# Reshaping an antibody Fv against bacterial thioredoxin

Target, bacterial thioredoxin: MVIKITSVEQFDELINKNKVLVDFYADWCPPCRMIAPILEDVAKEVNNGVVIAKVDVDAHGSIAGRYNIFSIPTMILFEKGKEVRKQVGILPKDRLIAFIG

Starting antibody Fv: VH: DVQLQESGPSLVKPSQTLSLTCSVTGDSVTNGFWSWIRKFPGNRLEYMGYVYNEGLTVYNPSLKSRISITRDTSKNQYYLDLNSVTTEDTATYYCANSLRDYWGQGTLVTVSA VL: DIVLTQSPATLSVTPGNSVSLSCRASQSIKKKLHWYQQKSHESPRLLIKAAGVRESGIPSRFSGSGSGTDFTLSINSVETEDFGMYFCQQRSTDGFTFGGGTKLEIK

Here is the predicted structure of the unmutated complex.
Amino acid sequence: MVIKITSVEQFDELINKNKVLVDFYADWCPPCRMIAPILEDVAKEVNNGVVIAKVDVDAHGSIAGRYNIFSIPTMILFEKGKEVRKQVGILPKDRLIAFIG
Amino acid sequence: DVQLQESGPSLVKPSQTLSLTCSVTGDSVTNGFWSWIRKFPGNRLEYMGYVYNEGLTVYNPSLKSRISITRDTSKNQYYLDLNSVTTEDTATYYCANSLRDYWGQGTLVTVSA
Amino acid sequence: DIVLTQSPATLSVTPGNSVSLSCRASQSIKKKLHWYQQKSHESPRLLIKAAGVRESGIPSRFSGSGSGTDFTLSINSVETEDFGMYFCQQRSTDGFTFGGGTKLEIK
């Protein structure tokens, strides 16, 4: 299940407690819509303590600004509250699983 | 700082193609949403479309038969081509990055015989 | 097609007074409405995203509200630099749509 972020506090708590893949997106963004089902499939397959979340950049511009989100979709892997890897643009499922590590 | 600057003709004849260039500094056109918007006399705004990563484009359906937005990443520029213009295409044309809210200063293009 | 209808077309106000600008969508767009300001001889500037999220650097006298089809931009205690055009915008995969604008003018 992909968790939709609803507040900055929720986002901060999630990335500090978990290994989290975060998808930065907007509803109007066609490539963001293309990767959405891939992320749902990945969320069903990765259960080794990895959480998958998404951040709407129009609703949470402060979070997007914190991580210099200049294009979407952008995926960031967080571990222990810190950005570990960033991928701009879409990835096929196999490469997304490899990105998570 | 990101800066966008429009350039091109200020006068175009009906039935010709309107061609504009947006020159970008402080950011790369390789990634992101690089858009054209126009403002008509009477202050109505119209979003025309954008070019995205790998040259993927999204156009306003009302313009889809006449519009082309392209880019040249080596020059860090992107372009508007609007075919078969009429006097109704007279407007101030803006280039913009919609995600980051950066706009050019706008350029007035008049379509007149 | 989603149509955004802004009212009034022109709003005259004395600095120091508060105003509300209306934007109505032809169908529900949830909270996916944005507000822009355009002063004379300037490019548009984003004020509010997602109906009520104020952009960085935008004064707190600007606020947005609404959901579904009815949206409001409020300006508390209008200042002289606030005069100009105000546009609402919705964004979808089929394109972005602007409202017709409200001109905010002195008096």

The site on thioredoxin centred on Trp28, Cys29, Pro30 and Pro31, with Arg33 nearby. The heavy chain also covered the target's Phe70–Ile72 loop and Val88, while the light chain faced an acidic patch formed by Asp27, Asp56 and Asp58. Numbering is sequential along each chain and follows no antibody scheme.

All structures and effects described here are model predictions, untested by experiment. Each variant was compared with the parent sequence, meaning the best design up to that point.

## Heavy-chain tyrosine 50 to tryptophan and leucine 99 to isoleucine

Tyr50 grazed target Pro30, and Leu99 lay against target Phe70, Ser71 and Ile72. The replacements were predicted to leave the antibody about equally potent, so the parent stayed. Trp50 rested on Pro30 and Ile99 traded Ser71 for Trp28, while light-chain Thr93 lost its contacts. These gains and losses may have cancelled.

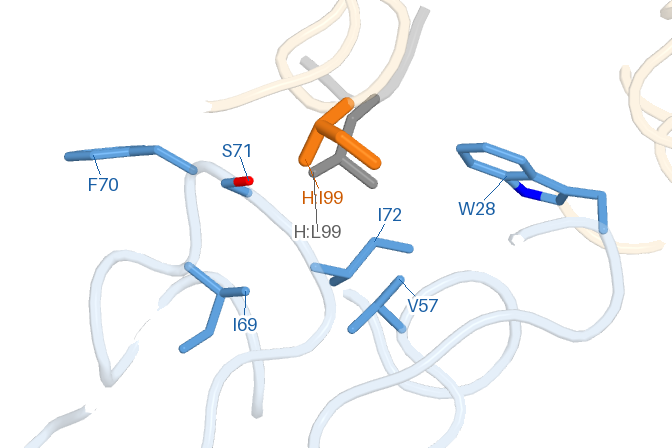
Heavy-chain leucine 99 to isoleucine near target Trp28, Phe70, Ser71 and Ile72, with the old side chain gray, the new one orange and the target blue. In every panel, a dashed line is a polar contact in that particular model; the discussion ignores those that don't recur across predictions.

## Heavy-chain arginine 100 to glutamate and light-chain threonine 93 to glutamate

Arg100 leaned on target Phe70, and Thr93 on target Trp28 and Arg33. For this variant, predicted affinity declined sharply. No reliable binding arrangement emerged. Adding negative charge near an already acidic site may have been unfavorable, though neither replacement was tested alone.

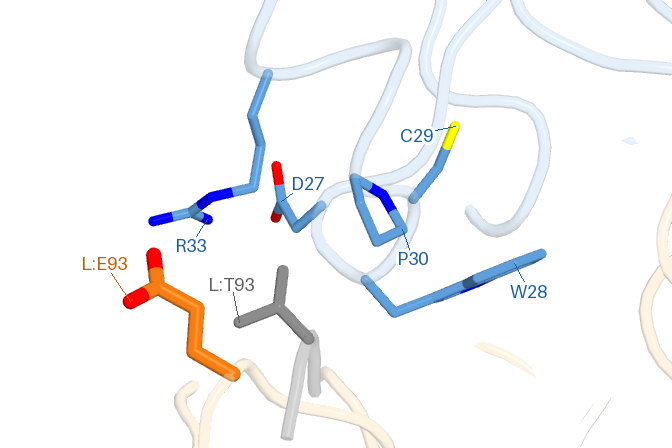
Light-chain threonine 93 to glutamate, laid onto the parent's pose, near target Trp28, Pro30 and Arg33.

## Light-chain serine 92 to tyrosine and phenylalanine 96 to leucine

Ser92 brushed target Trp28, and Phe96 packed against it. Set against the parent sequence, this variant was a stronger predicted binder and became the new parent.

Leu96 kept the Trp28 contact, while Tyr92 only skimmed Trp28 and Asp27. Elsewhere in the light chain, Lys32 gained a salt bridge to target Asp56 and Asp94 reached target Pro30, although Lys49 lost its bridge to Asp58 and Thr93 its packing. The pair may have helped by reseating the light chain.

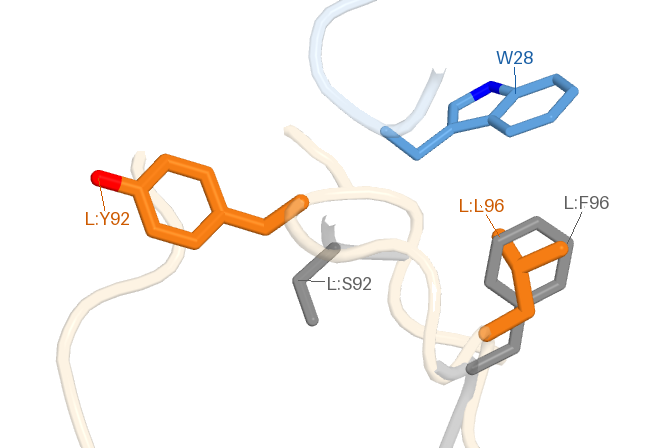
Light-chain serine 92 to tyrosine and phenylalanine 96 to leucine beside target Trp28.

## Heavy-chain tyrosine 52 to tryptophan and light-chain alanine 50 to tyrosine

Tyr52 packed against target Pro31 and Ile72 and hydrogen-bonded to the Ile72 backbone; Ala50 just reached target Asp58 and Ala59. The pair impaired predicted binding and was dropped. Both larger rings made more contact, with Trp52 extending to Trp28 and Cys29, but the hydrogen bond disappeared and light-chain Lys49 left Asp58. Extra bulk apparently did not compensate.

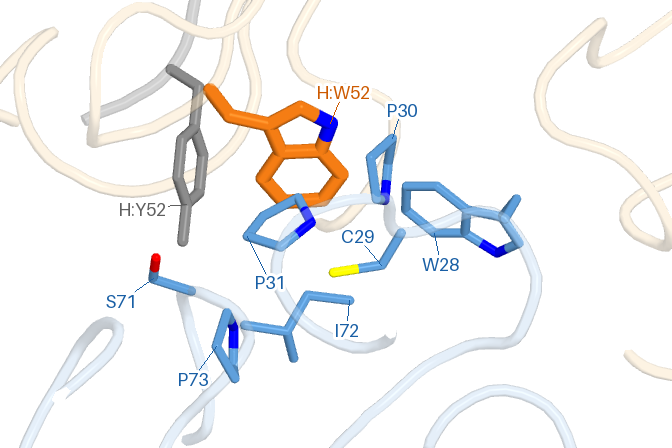
Heavy-chain tyrosine 52 to tryptophan near target Trp28, Cys29, Pro31 and Ile72.

## Heavy-chain asparagine 31 to leucine and serine 98 to alanine

Asn31 sat against target Val88, and Ser98 grazed target Trp28. The computed verdict on binding was an improvement, and both replacements were carried forward. Leu31 only brushed Ser71 and Val88, and Ala98 remained marginal to Trp28, so contacts did not explain the gain. Removing polar groups beside nonpolar surface may have lowered the cost of shedding water.

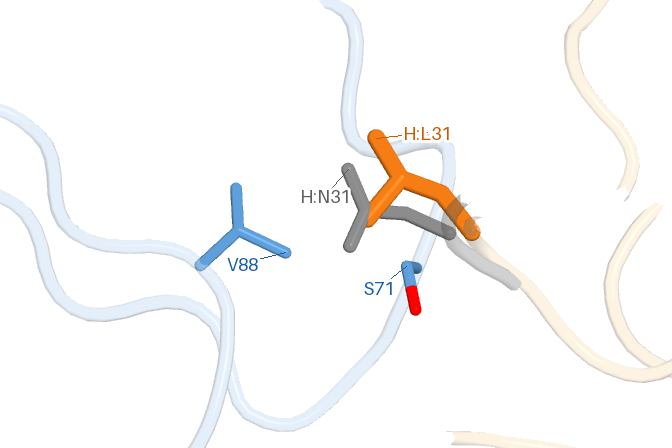
Heavy-chain asparagine 31 to leucine near target Ser71 and Val88.

## Heavy-chain arginine 100 to phenylalanine and light-chain tyrosine 92 to leucine

Arg100 rested on target Phe70, while Tyr92 skimmed target Asp27 and Trp28. In terms of predicted binding, the variant was severely impaired. It could not be placed on the target with confidence. A rigid ring may have fitted poorly where the flexible arginine had lain, but this pair alone could not separate the two replacements.

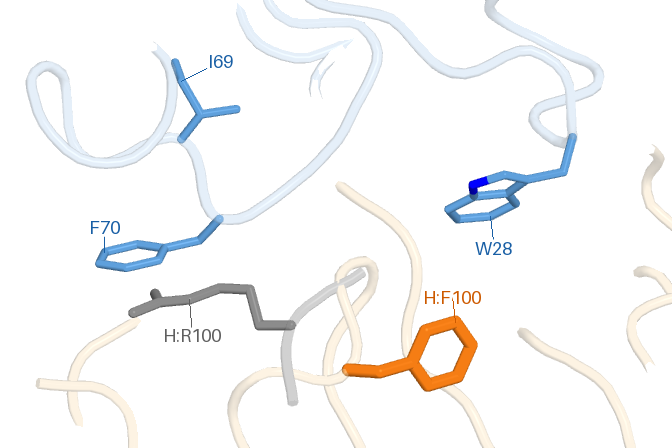
Heavy-chain arginine 100 to phenylalanine near target Trp28, Ile69 and Phe70.

## Light-chain valine 53 to isoleucine and arginine 91 to tyrosine

Val53 hardly reached target Ala59, whereas Arg91 packed against target Trp28 and formed a salt bridge with Asp58. The replacements were expected to make the antibody far less potent. Again, no dependable pose was found. Losing the positive charge opposite Asp58 seemed a likelier cause than adding a methyl group at the periphery.

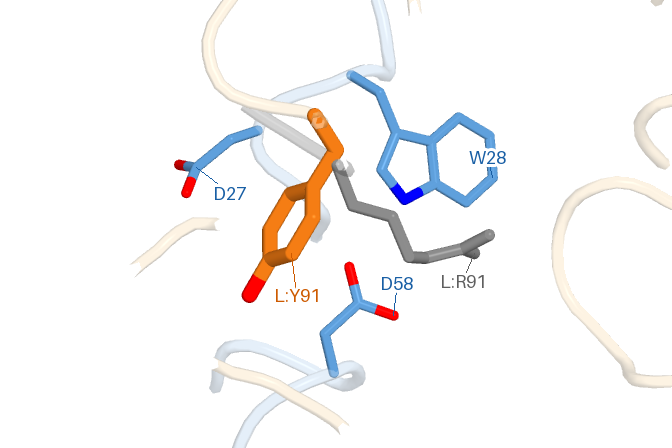
Light-chain arginine 91 to tyrosine near target Asp27, Trp28 and Asp58.

## Heavy-chain tyrosine 52 to aspartate and light-chain leucine 96 to methionine

Tyr52 now covered target Pro30 and Pro31, and Leu96 lay against target Trp28. Modelled affinity fell steeply for this variant. Met96 maintained its contact, but Asp52 scarcely reached Pro31, and light-chain Asp94 left Pro30. Proline rings pair well with aromatic faces, so a short, charged side chain was probably a poor cover for them.

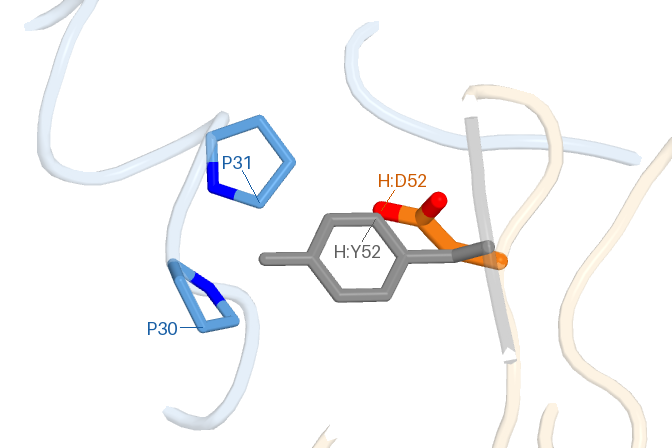
Heavy-chain tyrosine 52 to aspartate beside target Pro30 and Pro31.

## Heavy-chain arginine 100 to threonine and light-chain tyrosine 92 to leucine

Arg100 contacted target Phe70, and Tyr92 lay at the edge of target Asp27 and Trp28. Against the parent sequence, which was retained, this variant was a roughly equivalent predicted binder. Thr100 only grazed Phe70, and Leu92 made the same light contacts as tyrosine.

Because the earlier Phe100 variant also carried Leu92, its large predicted loss pointed to the phenylalanine. Position 100 could apparently do without a positive charge, yet was selective about the substitute.

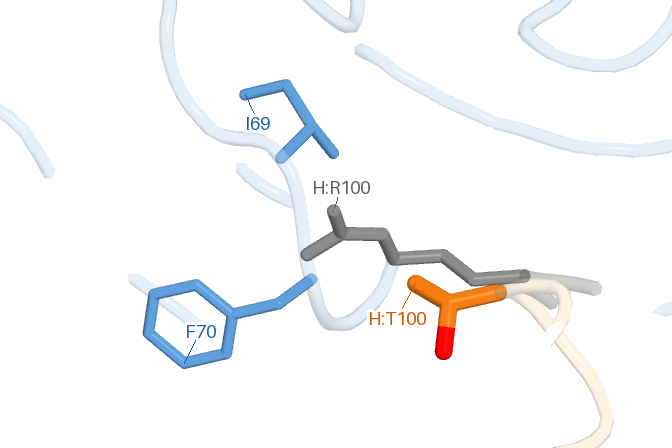
Heavy-chain arginine 100 to threonine near target Ile69 and Phe70.

## Heavy-chain aspartate 27 to asparagine and tyrosine 50 to leucine

The antibody's Asp27 had no stable target contact, while Tyr50 lay against target Trp28. The pair hardly moved predicted binding and was not kept. Asn27 brushed target Phe70, and Leu50 made no lasting contact, suggesting that the packing between Tyr50 and Trp28 was dispensable.

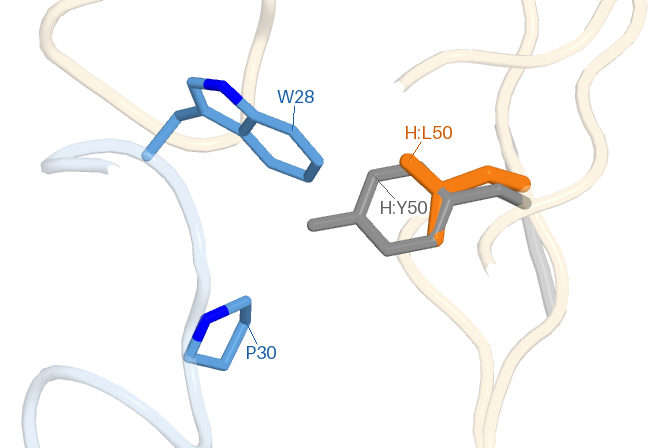
Heavy-chain tyrosine 50 to leucine near target Trp28 and Pro30.

## Heavy-chain tyrosine 50 to asparagine and arginine 100 to leucine

Tyr50 touched target Trp28, and Arg100 target Phe70. Here the predicted verdict was much weaker binding. Neither new residue held a contact, and the antibody shifted, gaining some contacts but losing the hydrogen bond from the heavy-chain Gly32 backbone to target Ser71. Since both old contacts had been weakened before at little cost, the displacement may have mattered more than their loss.

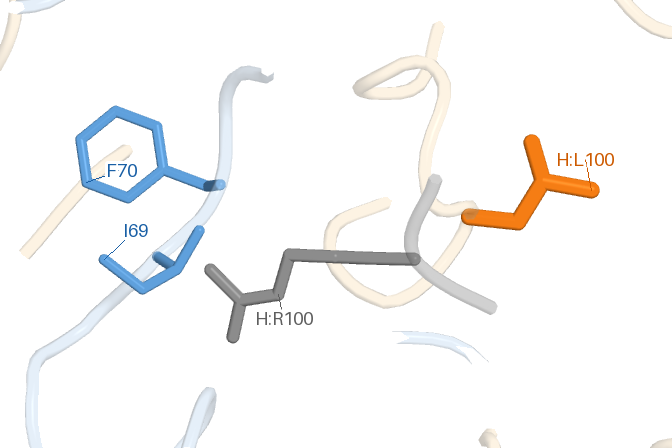
Heavy-chain arginine 100 to leucine near target Ile69 and Phe70.

## Heavy-chain tyrosine 52 to leucine and light-chain aspartate 94 to glycine

Tyr52 spanned target Pro30 and Pro31, while Asp94 met Pro30 and formed a salt bridge with target Arg33. Binding, as modelled, was impaired. Leu52 retained only Pro31, and Gly94 merely skimmed Trp28. Reduced coverage of the prolines and the missing charge pair could both have contributed.

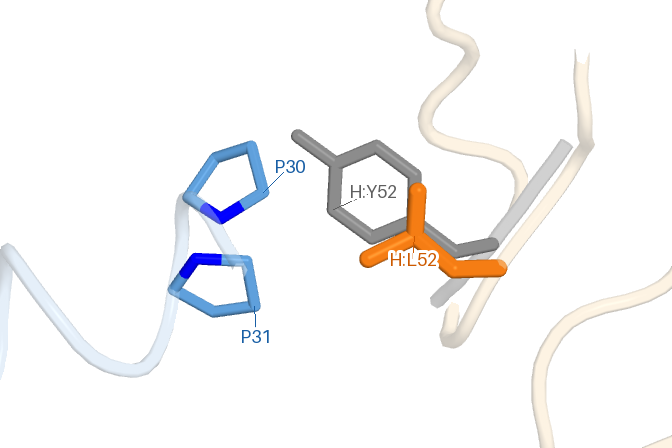
Heavy-chain tyrosine 52 to leucine beside target Pro30 and Pro31.

## Light-chain lysine 32 to arginine and arginine 91 to lysine

Lys32 formed salt bridges with target Asp27 and Asp56, close to the like-charged target Lys4; Arg91 engaged target Trp28 and Asp58. The exchange was predicted to leave the antibody far less potent. Arg32 kept the same partners, but Lys91 lost Asp58, and light-chain Asp94 left target Pro30. Charge alone seemed insufficient at position 91, where arginine's longer reach and broad guanidinium group may have mattered.

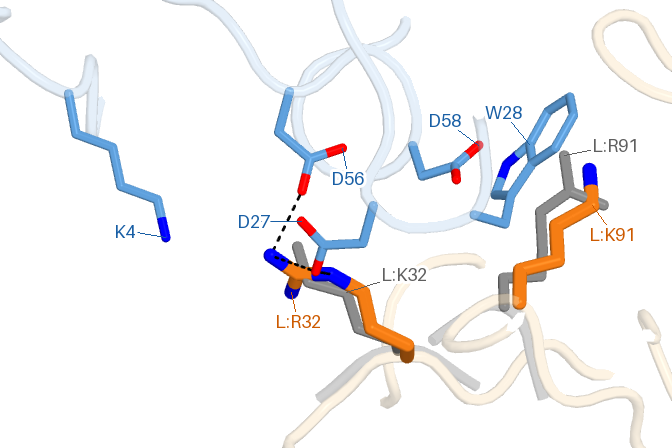
Light-chain lysine 32 to arginine and arginine 91 to lysine near target Lys4, Asp27, Trp28, Asp56 and Asp58.

## Heavy-chain leucine 99 to valine and light-chain tyrosine 92 to threonine

Leu99 lay along target Phe70, Ser71 and Ile72, and Tyr92 grazed target Asp27 and Trp28. This variant's computed affinity dropped heavily. Val99 traded Ser71 for Trp28, and Thr92 brushed only Trp28. The heavy-chain Gly32 hydrogen bond to Ser71 and the light-chain Lys32 bridge to Asp56 both disappeared. Isoleucine had made the same trade in a tolerated variant, so valine's smaller size, or Thr92, may have unsettled the fit.

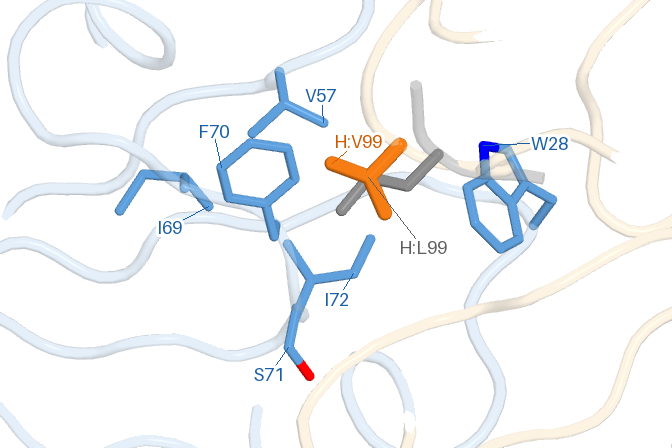
Heavy-chain leucine 99 to valine near target Trp28, Phe70, Ser71 and Ile72.

## Heavy-chain arginine 100 to asparagine and light-chain aspartate 94 to tyrosine

Arg100 leaned on target Phe70; Asp94 touched target Pro30 and paired with Arg33. Compared with the parent sequence, the variant was a weaker predicted binder. Asn100 skimmed Ile69 and Phe70. Tyr94 spread over Trp28, Pro30 and Arg33, and the light-chain Tyr92 backbone hydrogen-bonded to Arg33, but these additions may not have made up for the lost salt bridge.

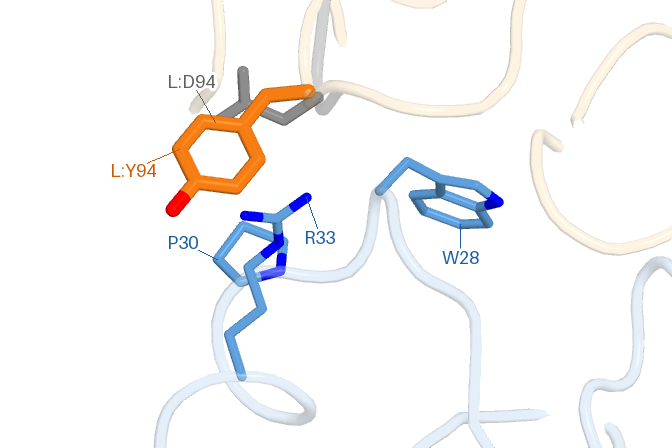
Light-chain aspartate 94 to tyrosine near target Trp28, Pro30 and Arg33.

## Light-chain histidine 34 to tyrosine and arginine 91 to methionine

Both old residues touched target Asp58, with Arg91 supplying the salt bridge and also contacting target Trp28. The replacements greatly impaired predicted binding. Tyr34 hydrogen-bonded to Asp58 and Met91 stayed against Trp28, but the bridge vanished, along with nearby packing by light-chain Lys49 and Ala50. A neutral hydrogen bond was probably a poor substitute for the charge pair.

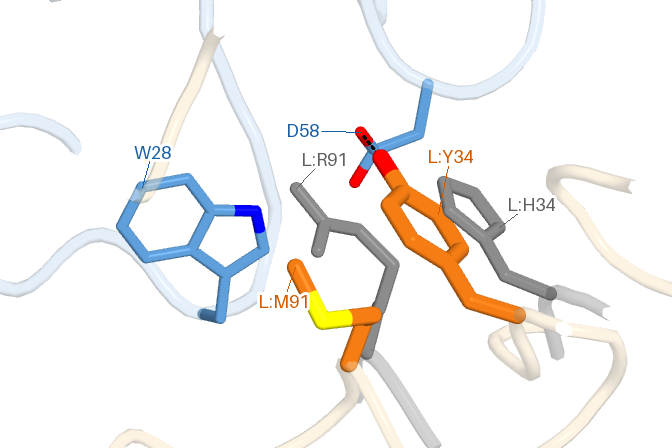
Light-chain histidine 34 to tyrosine and arginine 91 to methionine near target Trp28 and Asp58.

## Heavy-chain leucine 99 to threonine and light-chain lysine 32 to arginine

Leu99 covered target Phe70, Ser71 and Ile72, and Lys32 bridged target Asp27 and Asp56. The modelled verdict was a large loss of binding. Thr99 held only Phe70, suggesting that it was too small and polar for this surface. Arg32 again preserved its salt bridges, but having appeared in two heavily weakened variants, it could not be assumed harmless.

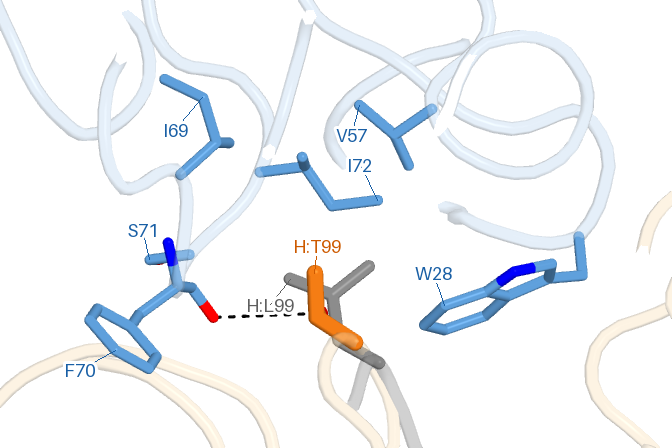
Heavy-chain leucine 99 to threonine near target Phe70, Ser71 and Ile72.

## Heavy-chain glutamate 54 to glycine and light-chain aspartate 94 to glutamate

Glu54 had no persistent target contact, while Asp94 met target Pro30 and Arg33. Predicted binding was improved, and both replacements were kept. Glu94 preserved the packing and salt bridge, Gly54 made no contact, and heavy-chain Tyr50 left target Trp28. The contacts offered no clear explanation. The longer acid may have reached Arg33 more comfortably, or glycine may have relaxed its loop.

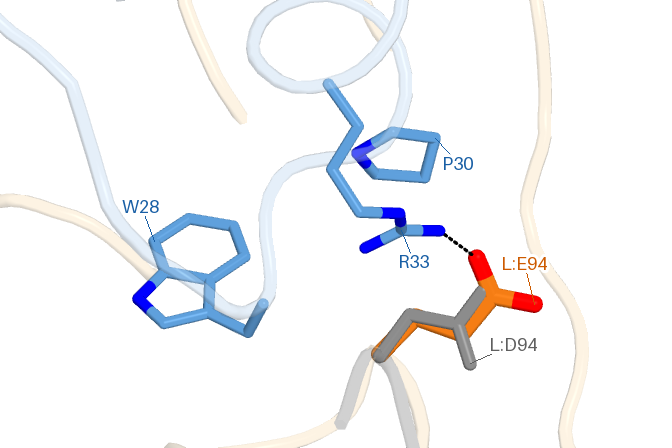
Light-chain aspartate 94 to glutamate near target Trp28, Pro30 and Arg33.

## The final design

That last variant was the best overall, with a confidently modelled interface and far better predicted binding than the starting Fv. It carried heavy-chain Leu31, Gly54 and Ala98, and light-chain Tyr92, Glu94 and Leu96.

Final sequence: VH: DVQLQESGPSLVKPSQTLSLTCSVTGDSVTLGFWSWIRKFPGNRLEYMGYVYNGGLTVYNPSLKSRISITRDTSKNQYYLDLNSVTTEDTATYYCANALRDYWGQGTLVTVSA VL: DIVLTQSPATLSVTPGNSVSLSCRASQSIKKKLHWYQQKSHESPRLLIKAAGVRESGIPSRFSGSGSGTDFTLSINSVETEDFGMYFCQQRYTEGLTFGGGTKLEIK

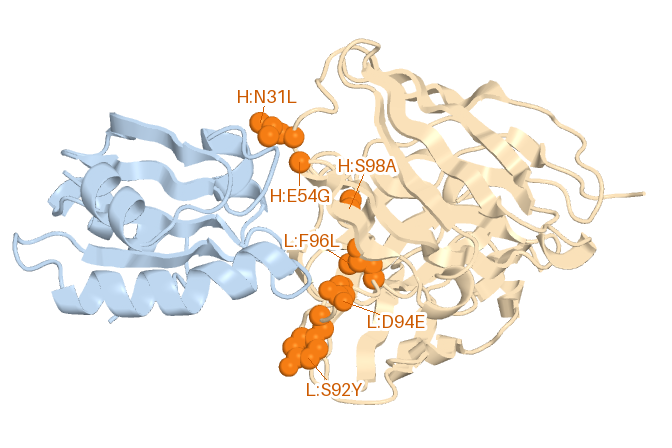
The final complex, with thioredoxin pale blue, the antibody pale orange and side chains differing from the start as orange spheres.

## What this target wants from a binder

Because replacements came in pairs, most single-position preferences remained inferences. In the light chain, the predictions favored matched charges: arginine at 91 for target Asp58, lysine at 32 for Asp27 and Asp56, and an acid at 94 for Arg33. Target Trp28 was enclosed by light-chain Arg91 and Leu96 and heavy-chain Phe33.

In the heavy chain, they favored tyrosine at 52, against target Pro31 and hydrogen-bonded to the Ile72 backbone, and a leucine-sized hydrophobe at 99 along Phe70–Ile72. The final model also retained the Gly32 backbone bond to Ser71, placed Leu31 against Phe70 and Val88, and had Arg100 on Phe70 with a hydrogen bond to Asn68.

The predictions argued against replacing light-chain Arg91, even with lysine, removing the acid at light-chain 94, changing heavy-chain Tyr52, shrinking heavy-chain Leu99, or putting phenylalanine at heavy-chain 100. Larger rings that added contacts at the expense of a salt bridge or hydrogen bond brought no predicted benefit.